User: The target is large ribosomal subunit protein uL22 from Bacteria division TA06: MEARAVSRFVRVSPRKARAVVDLIRGKDVSEALTVLKFLRRRAGKFVEKVVKSAASNAIDIAGKNKLDMDRLYIKEARVDEGARMKRFRPRAYGRASMIRHRTSHITVVVEEKKA

The starting antibody Fv, numbered sequentially along each chain: VH: EVQLVESGAEVKKPGASVKVSCKASGYTDTIYLIHWVRQAPGQRLEWMGWILFSDGTTKYSQKFQDRVTITRDTSASTAYMELSSLRSEDTAIYYCARQDGFDEDNISSYGDTGLQYWGQGTLVTVSS VL: QSALTQPASVSGSPGQSITISCTGTSSDVGRLEYVSWFQQHPGKAPKLMLYDVSKRASGVSSRFSGSKSGNTASLTISGLQAEDEADYYCSSRGKVLREVFGGGTKLTVL

Predicted starting complex, target first:
């Protein structure tokens, strides 16, 4: 059995988010969550949230007390580029400039390990 | 620079408990592991467990899990290792070691730098 | 009973190169996915020399290099010096960031 979670338009660059998901791909969920707590960066917190959501979804699908989180592993973890967010920043002498902020779509799929 | 200072040497009788402290000095955040590693005289290094300083999560070696407790006090920047039901074979030097978390500033490999900082060691002698 | 096997001792003369091996002997750590090397002088705490197989810790001489092939990691010390005489330990990372140490190797500089 498997379940997924997606977090869209996360305010972190795809490159930074990909570094994090590459670190956890294939790990047991409990190990992945431990590693993600060890990361000092905001991308780690966003990915951690998606992993927790995917695990929660798996437990909900299996039914109460039917599936232990220790039985789950990260089958798929990927980052897709989201829309770039445009912002204006005021500058001296009444000028403004445009900056672009990158966003990401973070997808995690968890699956039950075979017995 | 990070320095780890451990508590002084201890002499204990079999069956007692010992609690070794490991105080970090220098400015640091809390996203790091403190590992406890022991070394009996003339013997190899033996990993006992770690604590994540930010939230107190612990992992223990299977060998020690029934007798070891690792804790921390964030306000004192100090980790503790308590070993109960001491035996003569627990006579060893007990080290704490720190492993910093990874972040983007270390990211060329997306890895950590391992057990970079070590305490001076605490000799615990268990004798009757 | 160590999952990592090292030779008990190695020796060399000043200026030579020597290699210390570390072989995985269990399924848990036998793949050597993250290998560190530590130097320990008598009465001192271990000092991290290499991590992640081949990366040198800060301040460590380029005379120390590391590699891995199959289930065996190697520490090579070139241009051997008297101060290199010490015990050397490998370690490998298991699941959930646990550490497993090898038995140690005594390096004697003749």

Where is the site?

Reply: It spans the target's helical residues K16, A19, E31, T34, K37 and F38, and the adjoining L39–R41 loop. The heavy chain surrounds target F38 and offers acidic side chains to the basic residues, while light CDR-L3 reaches target E31. All structures here are predictions, and every outcome comes from scoring their interfaces, with nothing measured.

User: The first step is heavy I31E+Y32L, in CDR-H1. How does it fare?

Reply: It ranks worse than the starting design. Heavy I31 packs against target F38 and R40, while heavy Y32 only grazes F38. The variant has no reliable pose, so its contacts are unknown, but glutamate may be a poor partner for that aromatic ring.

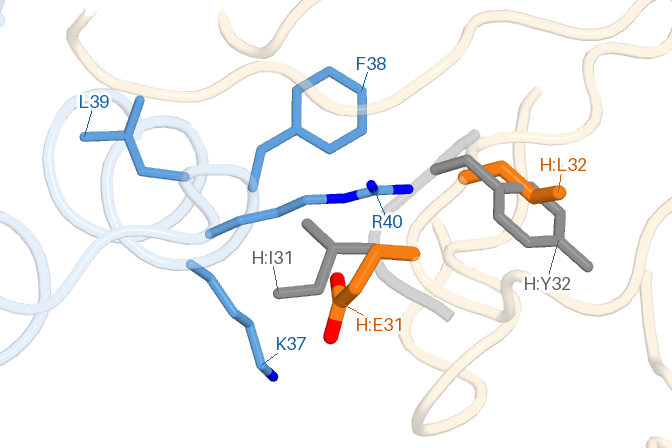
Heavy I31E+Y32L near target F38 and R40, with old side chains gray, new ones orange and target residues blue. Each close-up shows one of several predicted models, with close polar atoms joined by dashes; the discussion ignores those that don't recur across predictions.

User: What about heavy Y32W+L52P+T57S?

Reply: This scores below the start, and no dependable pose emerges. In CDR-H2, heavy L52 lies against target K37 and heavy T57 hydrogen-bonds to it. Proline could distort that loop, though the other substitutions may also contribute.

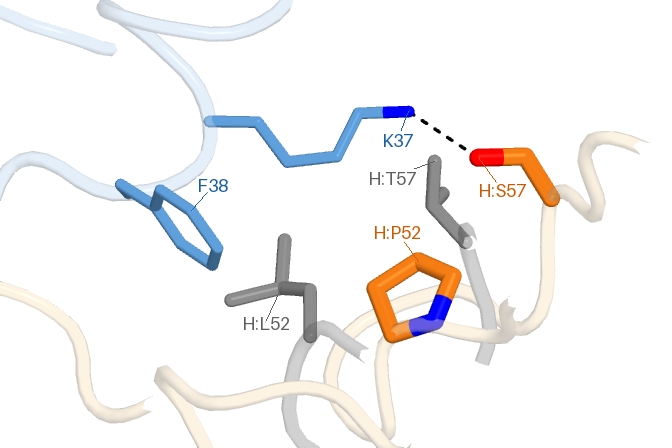
Heavy L52P+T57S beside target K37 and F38.

User: And heavy I31D+D100P?

Reply: The pair ranks worse than the start. It removes both the isoleucine against target F38 and the CDR-H3 aspartate that forms a salt bridge with target R40. With the pose uncertain, neither can be singled out.

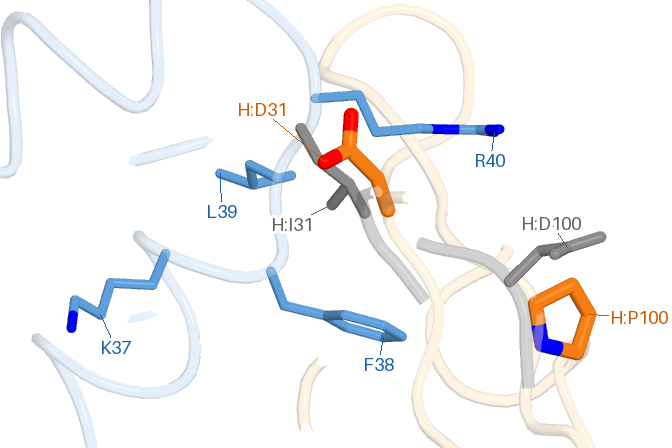
Heavy I31D+D100P near target F38 and R40.

User: How does heavy D55W+G101Y+E104P do?

Reply: It scores below the start. Heavy D55 and E104 give up salt bridges to target K37 and R41 respectively, and a large ring replaces heavy G101, which skims target F38 and R40. Lost charge pairing or crowding could be responsible, but the model cannot place the variant reliably.

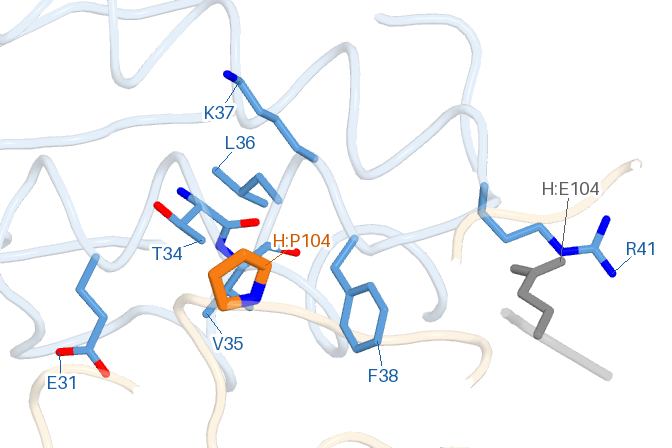
Heavy E104P near target R41, with the variant laid onto the earlier design's pose.

User: What happens with heavy D100P+F102M?

Reply: It ranks far better than the start and becomes the running best. Heavy P100 drops the salt bridge to target R40 and just brushes F38. Like the phenylalanine, heavy M102 packs against target F38 and L39 and makes a backbone hydrogen bond with R40, but it adds another with the F38 backbone. Its contact with target L23 goes, as does that of heavy Y110 with target A19.

A stiffening proline and a flexible methionine may together seat CDR-H3 more closely along the target's backbone, though neither is tested alone.

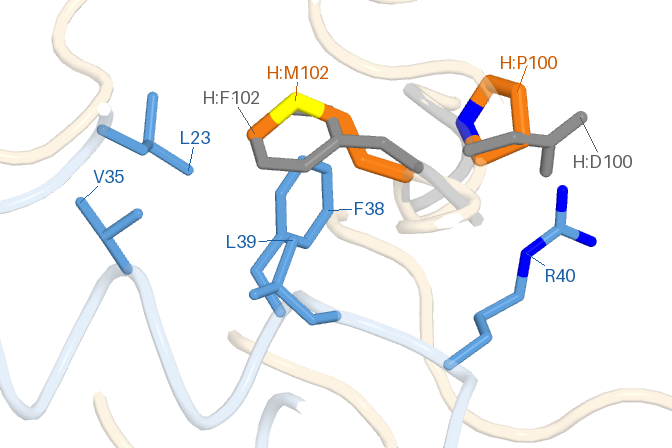
Heavy D100P+F102M beside target L23, F38, L39 and R40.

User: Building on that, what does heavy Y32W+D55L give?

Reply: It scores far below the running best, without a trustworthy pose. Leucine cannot keep heavy D55's salt bridge to target K37, and tryptophan adds bulk at the edge of target F38. Which matters more is unresolved.

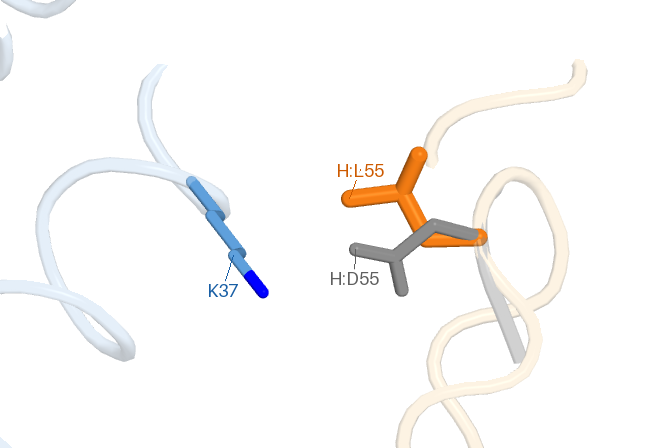
Heavy D55L near target K37, overlaid on the earlier design's pose.

User: And heavy I31P+D103L+D105S?

Reply: That combination ranks far worse. In the running best, heavy I31 covers target F38 and R40, heavy D103 pairs with target R41, and heavy D105 with target K16. No convincing pose is found, plausibly because this basic surface loses acidic partners while CDR-H1 is also altered.

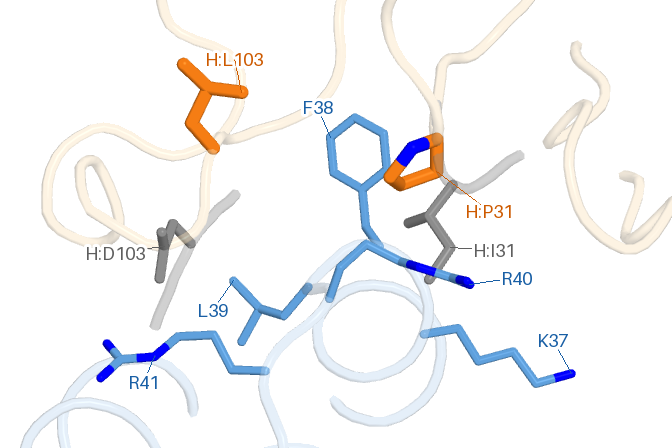
Heavy I31P+D103L near target F38, R40 and R41.

User: What about heavy L52E alone?

Reply: It scores far below the running best. Heavy L52 rests against target K37, and although glutamate could in principle pair with lysine, the pose becomes unreliable. Much of a lysine side chain is hydrocarbon, so this position probably needs leucine's nonpolar packing more than an opposite charge.

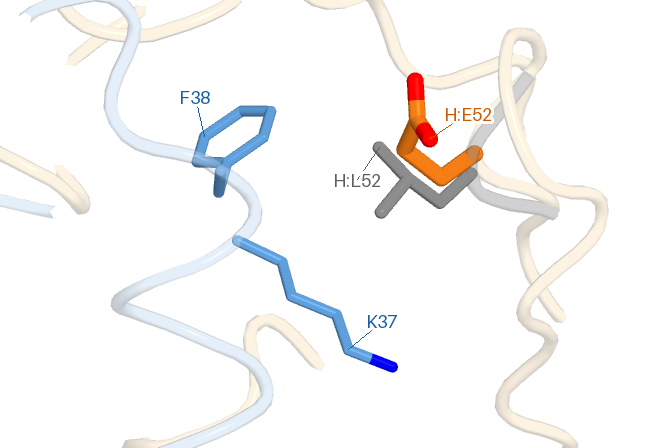
Heavy L52E beside target K37 and F38, shown on the earlier design's pose.

User: How does heavy L33H+I107F compare?

Reply: It ranks far worse than the running best. Heavy L33 touches target F38, and heavy I107 sits against the nonpolar patch of target A19, L23 and L39. Polar histidine or bulky phenylalanine might fit poorly, but there is no firm pose to check.

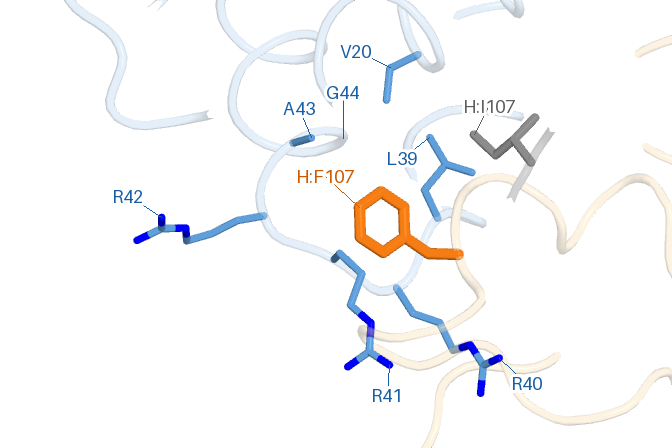
Heavy I107F near target V20, L39 and R41, superposed on the earlier design's pose.

User: And heavy G101L+I107F?

Reply: This too scores far below the running best, with its placement uncertain. Heavy G101 hydrogen-bonds through its backbone to target R40, and leucine may not fit there. Phenylalanine again replaces heavy I107 at the nonpolar patch, so the blame cannot be divided.

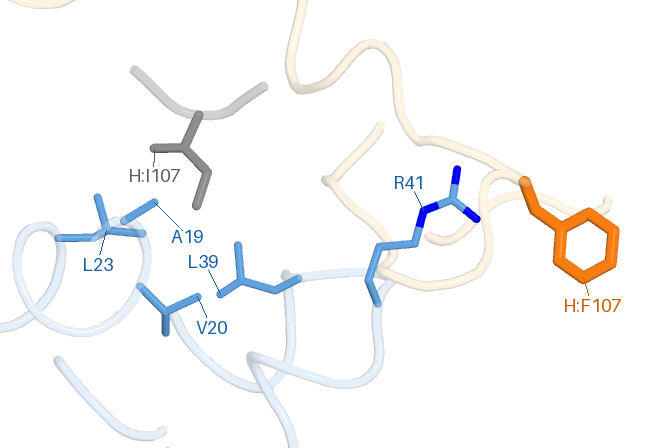
Heavy I107F near target A19, L23 and L39, placed on the earlier design's pose.

User: What does heavy G101S+light V96I do?

Reply: It ranks far worse, and the model settles on no clear pose. Besides changing the glycine bonded to target R40, it enlarges light V96, which packs against target E31 and T34 and makes a backbone hydrogen bond to E31. This step alone cannot separate the effects.

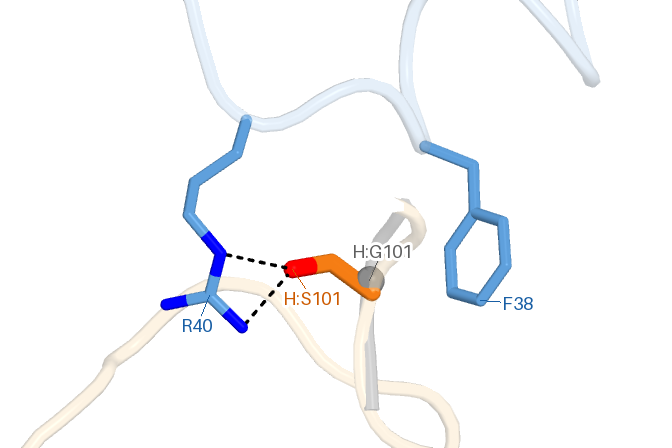
Heavy G101S beside target F38 and R40.

User: And heavy G101S by itself?

Reply: Alone, it scores far below the running best. The serine packs against target F38, but the backbone hydrogen bond to R40 disappears. The loop probably needs glycine's small size or backbone freedom here, which also fits the poor results of the combinations containing tyrosine or leucine at this position.

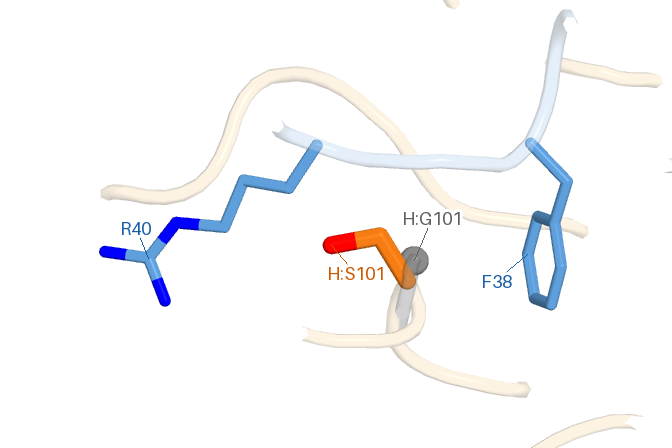
Heavy G101S on its own, with target F38 and R40.

User: How does light V96Y fare?

Reply: It ranks far better and is the new running best. The tyrosine keeps valine's packing against target E31 and T34 and its backbone hydrogen bond to E31, then reaches target S30, adding packing and a hydrogen bond. Elsewhere, heavy D105 gains contact with target R41. A long ring with a polar tip seems well suited to this polar end of the helix.

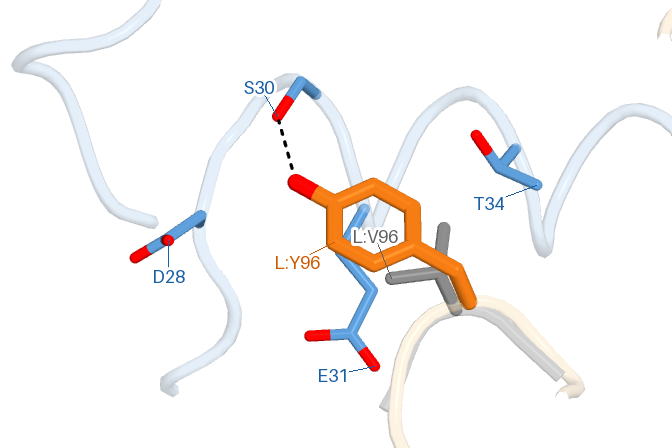
Light V96Y beside target S30, E31 and T34.

User: What about heavy L33M+Q99P?

Reply: It scores far below the running best. Heavy M33 still touches target F38, but heavy P99 loses glutamine's contact with that ring. Heavy I31 also leaves target F38 and R40, and heavy D29 loses its salt bridge to R40. New packing by heavy I107 on target L39 and R41, and by heavy Y110 on F38, apparently cannot compensate. Either substitution could drive this rearrangement.

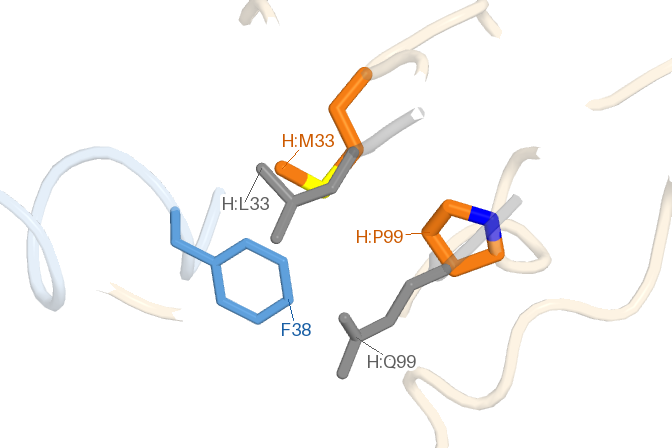
Heavy L33M+Q99P around target F38.

User: And heavy D55A+K59N+I107L?

Reply: This ranks better and becomes the running best. Heavy L107 packs against target L23, whereas the isoleucine touches A19. Heavy A55 and N59 make no lasting contact, giving up the salt bridge to target K37 and a glancing touch on T34. Heavy T57 also loses its hydrogen bond to target K37, and heavy E104 its packing on target A43.

Leucine may fit the nonpolar patch better, but the contacts do not clearly explain the gain. The heavy D55 salt bridge is evidently dispensable in this combination.

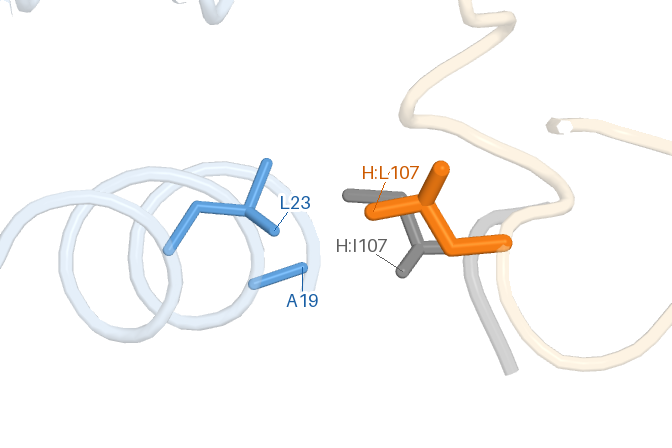
Heavy I107L near target A19 and L23.

User: Which design is best overall?

Reply: The one carrying heavy D55A+K59N+D100P+F102M+I107L and light V96Y. It ranks far better than the start, with a confidently predicted interface.

Its sequence is: VH: EVQLVESGAEVKKPGASVKVSCKASGYTDTIYLIHWVRQAPGQRLEWMGWILFSAGTTNYSQKFQDRVTITRDTSASTAYMELSSLRSEDTAIYYCARQPGMDEDNLSSYGDTGLQYWGQGTLVTVSS VL: QSALTQPASVSGSPGQSITISCTGTSSDVGRLEYVSWFQQHPGKAPKLMLYDVSKRASGVSSRFSGSKSGNTASLTISGLQAEDEADYYCSSRGKYLREVFGGGTKLTVL

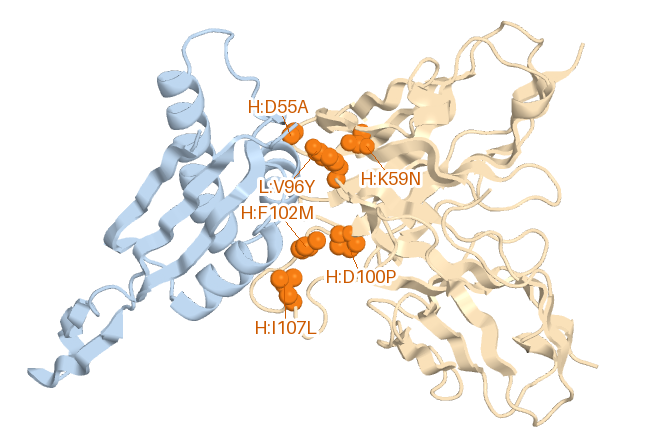
The whole final complex, with the target pale blue, the binder pale orange and side chains that differ from the start as orange spheres.

User: So what does this target want from a binder?

Reply: The predictions favor close packing around target F38, supplied by heavy I31, L33, Q99 and M102 and light L97. They also favor a CDR-H3 that hydrogen-bonds along target F38 and R40, with glycine at heavy 101 flanked by the jointly introduced P100 and M102.

Acidic side chains suit the basic patch: heavy D29 pairs with target R40, heavy D103 with R40 and R41, and heavy D105 with K16, while heavy E104 bonds to the target's backbone. Nonpolar partners serve elsewhere, with heavy W50 on target T34, heavy L52 on K37 and heavy L107 on L23. Tyrosine at light 96 extends the interface to target S30.

The clearest things to avoid are glutamate at heavy 52 and even a small side chain like serine at heavy 101. Acids or proline at heavy 31, phenylalanine at heavy 107 and changes to heavy L33 or Q99 also look unfavorable, though only from combined substitutions.